Mutating a nanobody against a bacterial four helix bundle protein

The surface that the binder covered was a largely helical face of a bacterial four helix bundle protein, where aromatic and aliphatic side chains lay beside several acidic ones. The binder was a nanobody (VHH) of 119 residues. Every structure and binding outcome described here was predicted by computation, and none was measured.

Target sequence: MDKWIIGLMENIDAIDITNNGRGGKMTEYTRRRNKNRGYMTLRVWHKAIDLYKLVCKIVYADNKIEFKLRAQIADAAQSISSNISEGYSRRSINEYIQHVYISLGSLSETLSRAIAFKAAGQISEEQFEQLDVLHYEVENHAWRLLESLEKKRDEGTWVTRASDDMEKYHPKEDPTIQKSINRPIQ

Starting binder sequence: QVQLVESGGGLVQPGGSLRLSCAASGSTFNIILMGWYRQAPGEQRESVASMYTNRRTRYADSVKGRFTISRDNAKNTVALQMNSLKPEDTAVYYCHAVQANSRRAPDYWGQGTQVTVSS

Co-folded model of the target and the binder:
Amino acid sequence: MDKWIIGLMENIDAIDITNNGRGGKMTEYTRRRNKNRGYMTLRVWHKAIDLYKLVCKIVYADNKIEFKLRAQIADAAQSISSNISEGYSRRSINEYIQHVYISLGSLSETLSRAIAFKAAGQISEEQFEQLDVLHYEVENHAWRLLESLEKKRDEGTWVTRASDDMEKYHPKEDPTIQKSINRPIQ
Amino acid sequence: QVQLVESGGGLVQPGGSLRLSCAASGSTFNIILMGWYRQAPGEQRESVASMYTNRRTRYADSVKGRFTISRDNAKNTVALQMNSLKPEDTAVYYCHAVQANSRRAPDYWGQGTQVTVSS
């Protein structure tokens, strides 16, 4: 029985250990492993890479999309996975959560741009359906990641992964908990 | 840029109720999260309740069962129904929102509204 399934919310490796034990997919991109590469155990990261591949396959095919617009949707799609991996390496859970928000924003941008291409007849209904199904799956995984992180922050149970430091998260000691990193300057 | 305006604070006796409201205005596209924080004198600001665009909610343990958050995604408004209020709920309550795109996810804060629970 997996410990995280039975409600052990403090175990930073519960999902990672289980997935590493099963997954040739966890190592398909590289044979090197360390704790800094732990984002490669996240289902959402793999699905975001798959979404990027699909976006590129569709928009760089033979169609009437201007090259600038192809690059823009590809950039938005790539930002989904890149922000998950960047957030994973942060010391502060608030910074990690911030990057997951950016991934959700990138998901919204990717879908909106794809809808515009469909509406303009630049991608087929079948191509859009494939993208929409995978995008929906990635979005749901990103939401679950965000909810898990915010629950751990609220409970004080998150342990940083970025430095091999196994400390529990301490909300009163997090410099970002009392203010926005993007609060307007008056 | 997004502005948040709260209303509904005030003085109430223990066991009473208040309803806080907050509206977002300005460039309000893709506000992924809206919610409430509170800060008592000498304390750190803490999360009270929040709701995502997918309607999932989070509550602080100290308010579960007493407070209810609701949100209108189309109007970018959020409300907090606070029942069975206790003296320890006394604080300034801040509306909070997170807006995201592929580059940034800035958050925004209201000016705060005082809630006082006292006889």
């Amino acid at each position: 029985m997996d410990k995280w399934i039975i409600g052990l919310m403090e175990n930073i490796d519960a999902i990672d250990i289980t997935n590493n034990g099963r997954g040739g997919k966890m190592t398909e991109y590289t044979r090197r492993r360390n704790k800094n590469r732990g984002y490669m155990t996240l289902r959402v990261w793999h699905k975001a890479i798959d979404l990027y591949k699909l976006v590129c396959k569709i928009v760089y095919a033979d169609n009437k999309i201007e090259f600038k617009l192809r690059a823009q949707i590809a950039d938005a799609a790539q930002s989904i996975s890149s922000n998950i991996s960047e957030g994973y390496s942060r010391r502060s859970i608030n910074e990690y959560i911030q990057h997951v928000y950016i991934s959700l924003g990138s998901l919204s941008e990717t879908l909106s741009r794809a809808i515009a291409f469909k509406a303009a007849g630049q991608i087929s209904e079948e191509q859009f359906e494939q993208l929409d199904v995978l995008h929906y799956e990635v979005e749901n995984h990103a939401w679950r990641l965000l909810e898990s992180l915010e629950k751990k922050r609220d409970e004080g149970t998150w342990v940083t992964r970025a430095s091999d430091d196994m400390e529990k998260y301490h909300p009163k000691e997090d410099p970002t908990i009392q203010k926005s990193i993007n609060r307007p300057i008056q | 840029q997004v502005q948040l305006v709260e209303s509904g604070g005030g003085l109430v006796q223990p066991g009473g109720s208040l309803r806080l409201s907050c509206a977002a205005s300005g460039s309000t596209f893709n506000i992924i999260l809206m919610g409430w924080y509170r800060q008592a004198p000498g304390e750190q600001r803490e999360s009270v309740a929040s709701m995502y665009t997918n309607r999932r909610t989070r509550y602080a343990d100290s308010v579960k069962g007493r407070f209810t958050i609701s949100r209108d995604n189309a109007k970018n408004t959020v409300a907090l129904q606070m029942n069975s209020l206790k003296p320890e709920d006394t604080a300034v309550y801040y509306c909070h929102a997170v807006q995201a795109n592929s580059r940034r996810a800035p958050d925004y804060w209201g000016q705060g509204t005082q809630v006082t629970v006292s006889s």

Residues were numbered sequentially along each chain, without an antibody numbering scheme. At the start, the binder's CDR1 lay against target Tyr101, Leu104 and Trp143. CDR2 covered the target from Trp143 to Asp154, while CDR3 reached target Asp75 and the helix from Gln98 to Glu109. Each round mutated the best design so far, the incumbent, and was compared with it.

Round 1. Two CDR3 mutations were made, p.Asn101Leu and p.Ser102Asp. Binder Asn101 had grazed target Ile102, Gly105 and Ser106, while Ser102 had rested on target Ser106 and hydrogen-bonded to Glu109. The variant ranked far worse and was dropped. No reliable pose emerged. An aspartate facing target Glu109 could have been repelled, but its effect could not be separated from the leucine's.

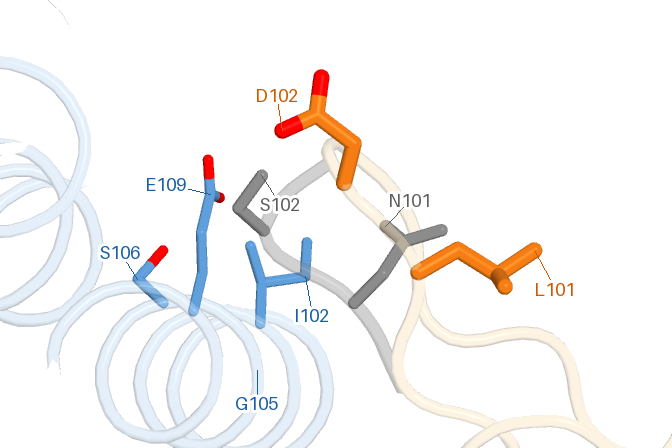
Mutations p.Ser102Asp and p.Asn101Leu beside target Ile102, Gly105, Ser106 and Glu109, with old side chains in gray, new ones in orange and target residues in blue. Here and below, any dashes link polar atoms that lie close in one sampled model; only those that persist from model to model count as bonds in the text.

Round 2. This round paired p.Phe29Ser in CDR1 with p.Thr53Arg in CDR2. Binder Phe29 had made no consistent contact, and Thr53 had only brushed target Trp143. Computed binding went up, and the variant became the incumbent. Ser29 also stayed clear of the target, whereas Arg53 lay against target Trp143, hydrogen-bonded to Ser108 and formed a salt bridge with Glu139. The pose shifted, and binder Ile32 came off Trp143. Arginine suited this aromatic and acidic patch chemically, but the gain could equally have come from Ser29 or the altered pose.

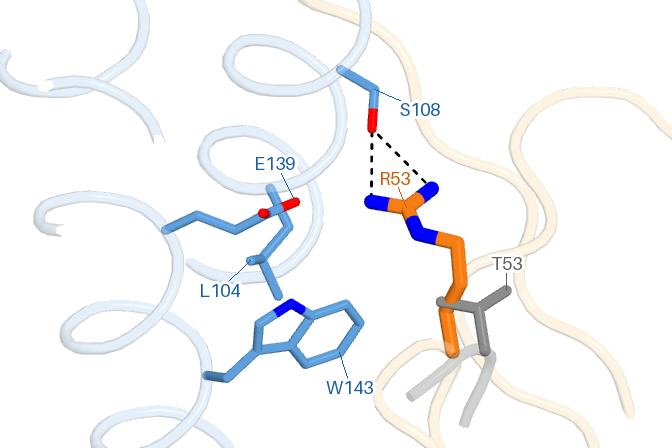
Mutation p.Thr53Arg with target Leu104, Ser108, Glu139 and Trp143.

Round 3. Phenylalanines entered CDR1 and CDR3 through p.Leu33Phe and p.Ala100Phe. Binder Leu33 had packed against target Tyr101, and Ala100 had lightly touched target Tyr101 and Gly105. The calculation strongly disfavored the pair, which was discarded. The binder could not be placed with confidence, perhaps because there was too little room for added rings around the tyrosine.

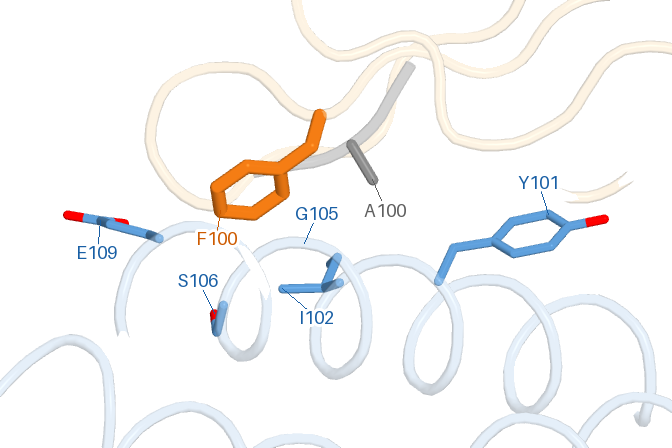
Mutation p.Ala100Phe with target Tyr101, Ile102, Gly105, Ser106 and Glu109.

Round 4. Next, p.Leu33Phe was tried alone, again replacing the leucine that leaned on target Tyr101. It ranked far lower, and the incumbent stood. Phe33 only skimmed target Tyr101 and Glu150, while binder Asp107 and Trp109 picked up contacts with target Ser180. The rigid ring apparently could not reproduce the leucine's fit, and the contacts gained elsewhere did not compensate.

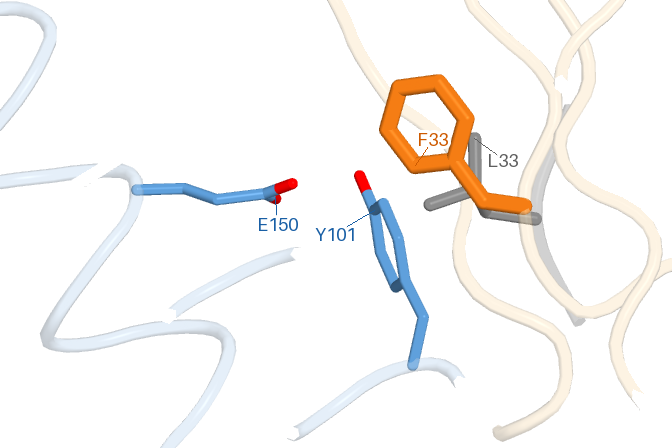
Mutation p.Leu33Phe with target Tyr101 and Glu150.

Round 5. In CDR3, p.Asp107Asn altered a residue at the fringe of target Gln98. The variant outperformed the incumbent in silico and replaced it. Asn107 hydrogen-bonded to Gln98, and binder Ala105 regained its packing against target Ile102. An amide can donate as well as accept hydrogen bonds, so it probably made a better partner for glutamine, with no charge to desolvate.

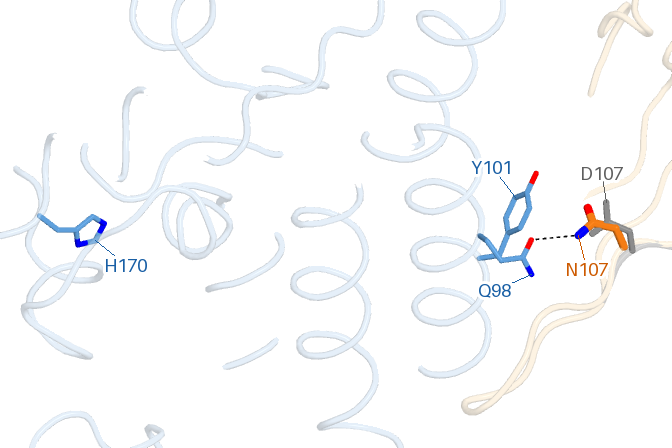
Mutation p.Asp107Asn with target Gln98, Tyr101 and His170.

Round 6. Mutations p.Arg53Ser in CDR2 and p.Ala105Gly in CDR3 shortened two side chains. Binder Arg53 had engaged target Ser108 and Trp143. Binder Ala105 had nestled against target Tyr101 and Ile102, with its backbone hydrogen-bonded to Gln98. Computed binding fell sharply, and neither mutation was kept. There was no dependable pose to inspect. Glycine would have removed a packing methyl group and loosened the loop, though this round alone could not apportion the loss.

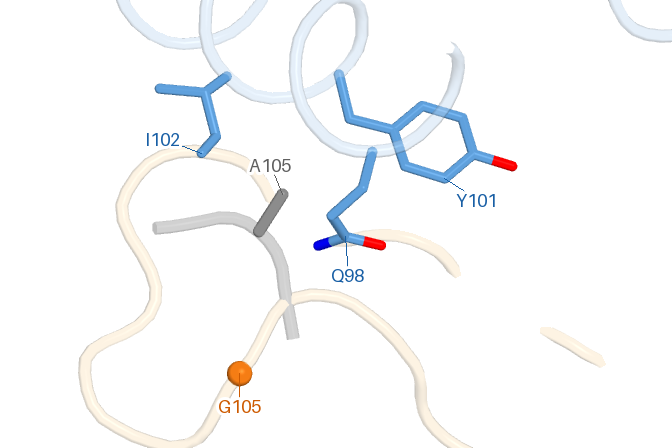
Mutation p.Ala105Gly, laid onto the earlier design's pose, with target Gln98, Tyr101 and Ile102.

Round 7. Mutation p.Tyr52Phe removed a hydroxyl from CDR2. Binder Tyr52 had lain across target Trp143, Leu146, Glu147 and Glu150 and hydrogen-bonded to Glu150. The variant ranked worse, so tyrosine stayed. Phe52 retained all the packing but lacked the hydrogen bond, which suggested that the hydroxyl's bond to the carboxylate mattered in its own right.

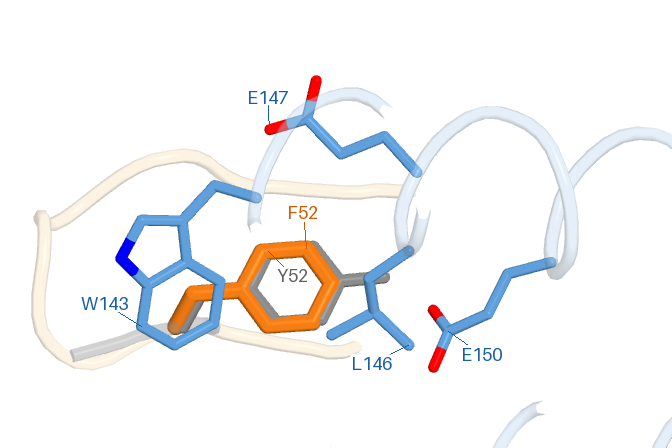
Mutation p.Tyr52Phe with target Trp143, Leu146, Glu147 and Glu150.

Round 8. The same tyrosine, with its broad packing and its bond to target Glu150, was replaced by p.Tyr52Pro. This variant underperformed badly in silico and was set aside. Pro52 reached only target Trp143. Binder Arg53 and Asn54 lost their packing on Trp143, and Arg56 its packing on target Glu147, although binder Arg55 now engaged both. Proline probably rearranged the loop in addition to removing the ring and hydroxyl.

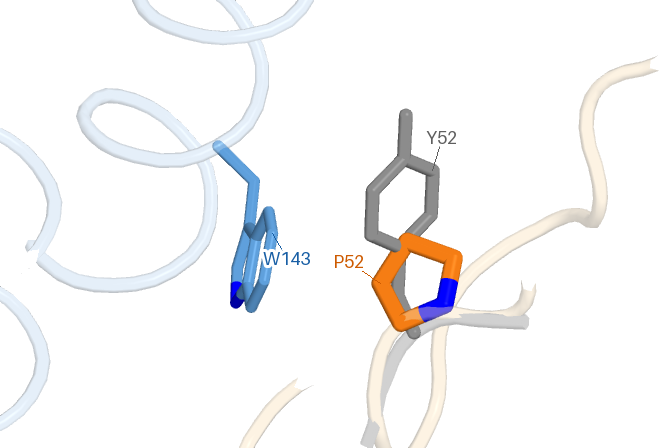
Mutation p.Tyr52Pro with target Trp143.

Round 9. Here p.Leu33Phe was combined with p.Arg53Lys. Binder Leu33 had sat on target Tyr101, and Arg53 had contacted target Ser108 and Trp143. The pair ranked lower and was not carried forward. Phe33 again made only glancing contact with target Tyr101 and Glu150. Lys53 kept the packing on Trp143, while the hydrogen bond to Ser108 passed to binder Asn30. Given round 4, the phenylalanine was the likelier cause.

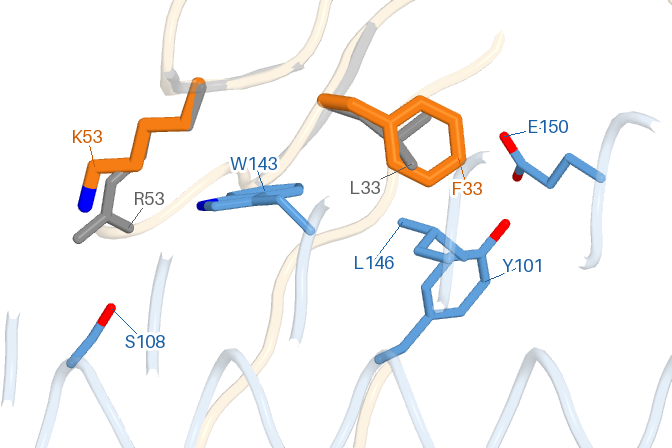
Mutations p.Arg53Lys and p.Leu33Phe with target Tyr101, Ser108, Trp143, Leu146 and Glu150.

Round 10. Mutations p.Arg53Leu and p.Ala105Met replaced the binder's arginine at target Ser108 and Trp143 and its alanine at target Gln98, Tyr101 and Ile102. The calculation heavily disfavored the result, leaving the incumbent in place. No convincing pose was found. Methionine may have been too long for the alanine's niche, but the leucine's share was unknown.

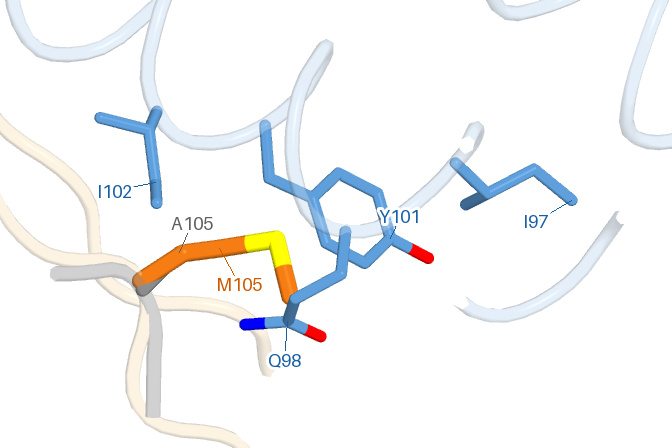
Mutation p.Ala105Met, laid onto the earlier design's pose, with target Ile97, Gln98, Tyr101 and Ile102.

Round 11. Glycines were introduced by p.Asn30Gly in CDR1 and p.Arg55Gly in CDR2. Binder Asn30 had just reached target Ser108, and Arg55 had held no lasting contact. The variant ranked higher and took over as incumbent. Neither glycine touched the target consistently, so contacts did not explain the gain. Glycine might have eased a turn in either loop.

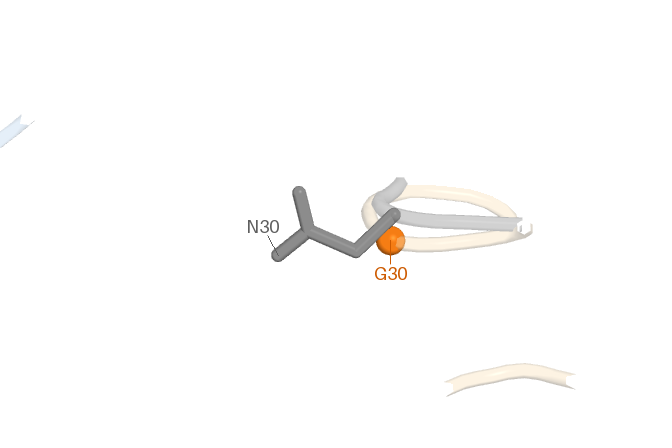
Mutation p.Asn30Gly, with no target residue close enough to be drawn.

Round 12. CDR3 received p.Asn101Thr and p.Ser102Pro. Binder Asn101 had skirted target Ile102, Gly105, Ser106 and Glu109. Ser102 had packed against target Ala76 and Ser106 and hydrogen-bonded to Glu109 through both backbone and side chain. Computed binding dropped steeply, and the pair was rejected. Thr101 grazed only Gly105, and Pro102 leaned on Glu109 without bonding to it. Other contacts were reshuffled: binder Ile32 traded target Leu104 for Trp143, Arg53 lost target Ser108, and Asn54 and Arg103 gained target Glu147 and Asp75, respectively. Proline has neither a backbone NH nor a hydroxyl, a plausible cause, though it was not tested alone.

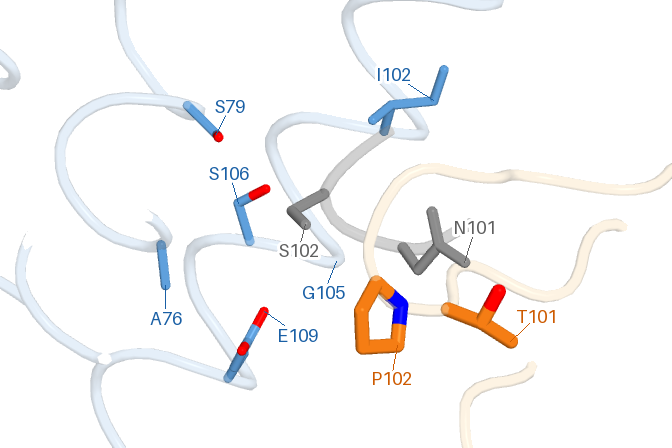
Mutations p.Ser102Pro and p.Asn101Thr with target Ala76, Ser79, Ile102, Gly105, Ser106 and Glu109.

Round 13. A single mutation, p.Ala105Val, enlarged the binder residue that packed against target Tyr101 and Ile102 and bonded through its backbone to Gln98. It ranked much worse, and alanine was retained. The prediction gave no trustworthy pose. The site seemed too tight for a branched side chain, which might also have disturbed the backbone hydrogen bond.

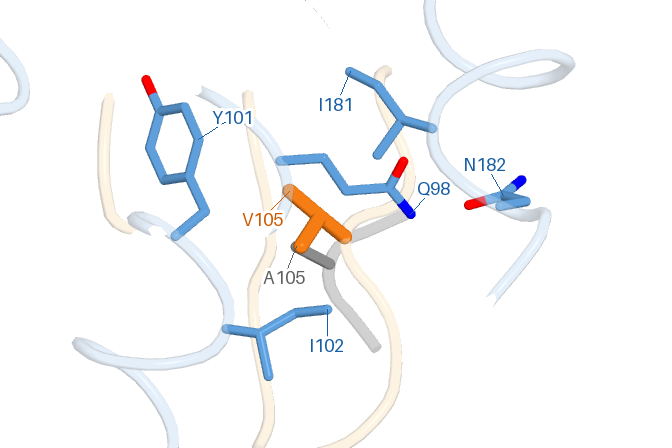
Mutation p.Ala105Val with target Gln98, Tyr101, Ile102, Ile181 and Asn182.

Round 14. Mutation p.Arg53Ser was now made alone, removing the side chain that met target Ser108 and Trp143. Computed binding was essentially unchanged, and the incumbent kept its arginine. Ser53 merely brushed Trp143, so the arginine's contacts appeared dispensable in this background. That pointed to p.Ala105Gly as the main problem in round 6 and cautioned against crediting arginine for round 2.

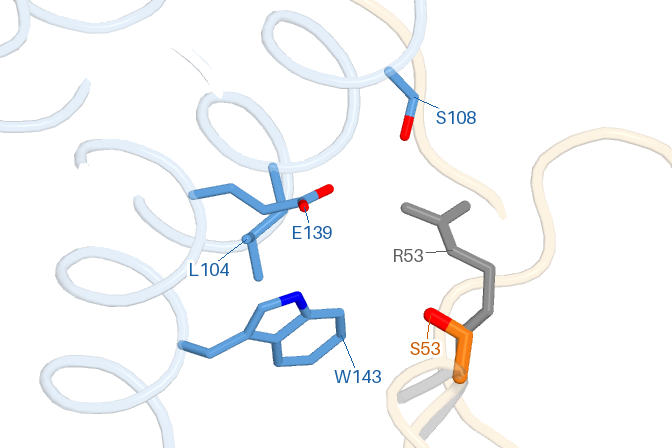
Mutation p.Arg53Ser with target Leu104, Ser108, Glu139 and Trp143.

Round 15. In CDR3, p.Arg104Val replaced a residue in marginal contact with target Ile102. The variant ranked level with the incumbent and was not adopted. Val104 touched Ile102 just as lightly, suggesting that this position lay at the rim, where neither charge nor length counted for much.

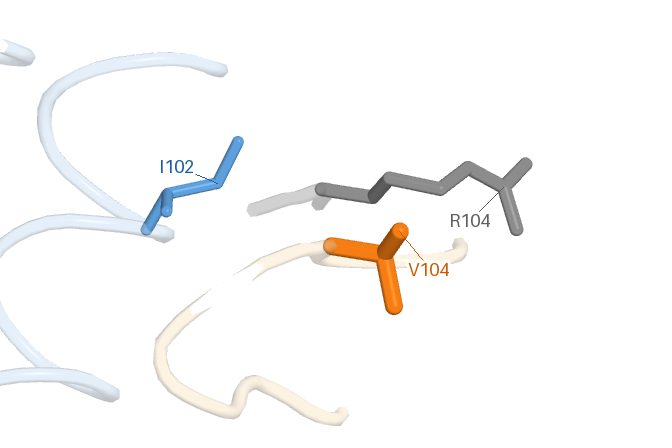
Mutation p.Arg104Val with target Ile102.

Round 16. Mutation p.Val98Trp changed a CDR3 residue that packed against target Tyr101. The calculation disfavored it by a wide margin, and valine remained. No pose was predicted with confidence. The indole was probably too large for a space that a compact aliphatic group had filled.

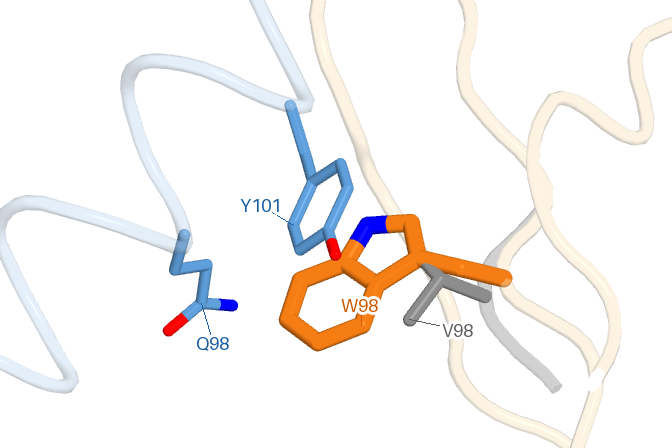
Mutation p.Val98Trp with target Gln98 and Tyr101.

Round 17. This round joined p.Ile32Leu in CDR1 to p.Ser102Lys in CDR3. Binder Ile32 had covered target Tyr101 and Leu104, while Ser102 had touched target Ala76 and Ser106 and hydrogen-bonded to Glu109. The variant underperformed in silico and was dropped. Leu32 kept its packing and added target Trp143. Lys102 formed salt bridges with target Asp75 and Glu109, but lacked the serine's hydrogen bonds and came close to target Arg113. Those costs may have outweighed the salt bridges, although the leucine could also have contributed.

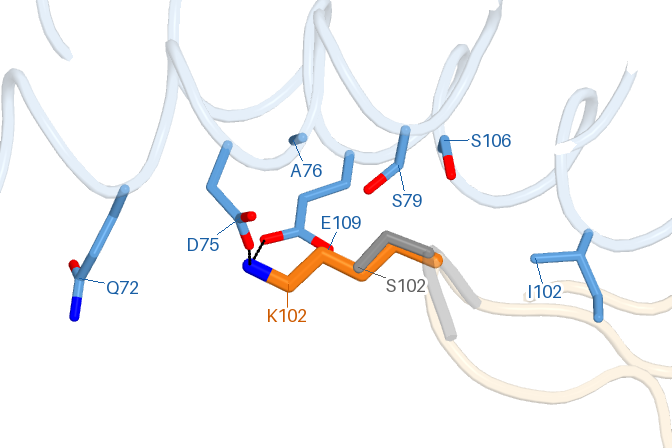
Mutation p.Ser102Lys with target Gln72, Asp75, Ala76, Ser79, Ile102, Ser106 and Glu109.

Round 18. Mutations p.Asn101Phe and p.Asn107Met replaced two CDR3 amides. Binder Asn101 had loosely bordered the target helix from Ile102 to Glu109, and Asn107 had hydrogen-bonded to target Gln98. Computed binding went down, and the incumbent was kept. Phe101 gained no firm packing, and Met107 only grazed Gln98. Binder Ile32 moved from target Leu104 to Trp143, and Ser102 exchanged its packing on target Ala76 and Ser106 for hydrogen bonds to Ser106. Losing the bond to Gln98 was a likely cost, consistent with round 5, but was not isolated.

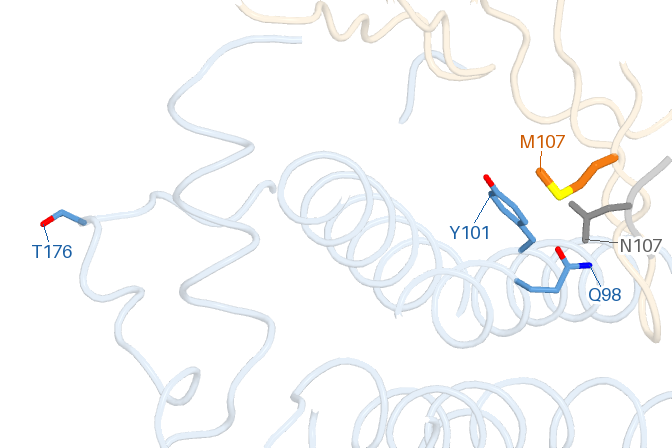
Mutation p.Asn107Met with target Gln98, Tyr101 and Thr176.

The best design was the incumbent from round 11, carrying p.Phe29Ser, p.Asn30Gly, p.Thr53Arg, p.Arg55Gly and p.Asp107Asn. It ranked far better than the starting binder, and its interface was predicted with confidence.

Final binder sequence: QVQLVESGGGLVQPGGSLRLSCAASGSTSGIILMGWYRQAPGEQRESVASMYRNGRTRYADSVKGRFTISRDNAKNTVALQMNSLKPEDTAVYYCHAVQANSRRAPNYWGQGTQVTVSS

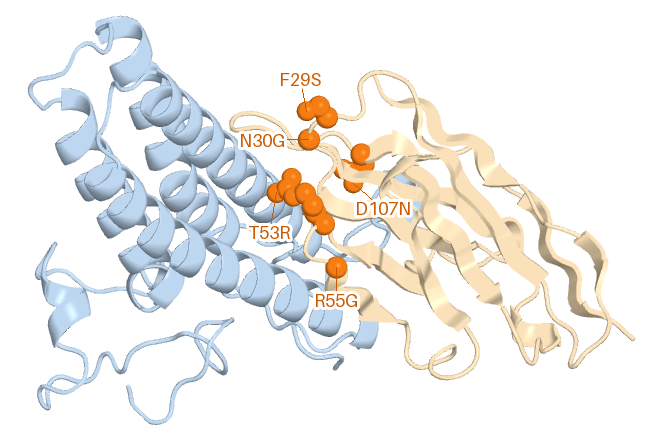
The whole final complex, with the target in pale blue, the binder in pale orange and the side chains that differ from the start as orange spheres.

The predictions favored compact nonpolar side chains around target Tyr101, supplied by binder Ile32, Leu33, Val98 and Ala105. Enlarging any of the last three was strongly disfavored, and shrinking Ala105 to glycine probably was too. They also favored well-placed neutral hydrogen-bonding groups: binder Tyr52 for target Glu150, with its ring spanning Trp143 to Glu147, Asn107 for target Gln98, and probably Ser102 for target Glu109, although that serine was never changed alone.

In the final model, binder Arg56 formed a salt bridge with target Glu147, and Arg58 with target Glu150 and Asp154. Binder Asn54 packed on target Trp143, while framework Tyr37 and Gln44 reached target Arg153 and Gln178. None of these was mutated, so their value remained untested, as did the like-charge approaches of binder Arg58 to target Arg153 and binder Asp61 to target Glu155.

Binder positions 53 and 104 each tolerated a smaller, uncharged residue, and glycines at 30 and 55 were favored as a pair. Above all, the predictions argued against bulk beside target Tyr101, proline at binder position 52, and giving up the hydrogen bonds to target Glu150 and probably Gln98 and Glu109.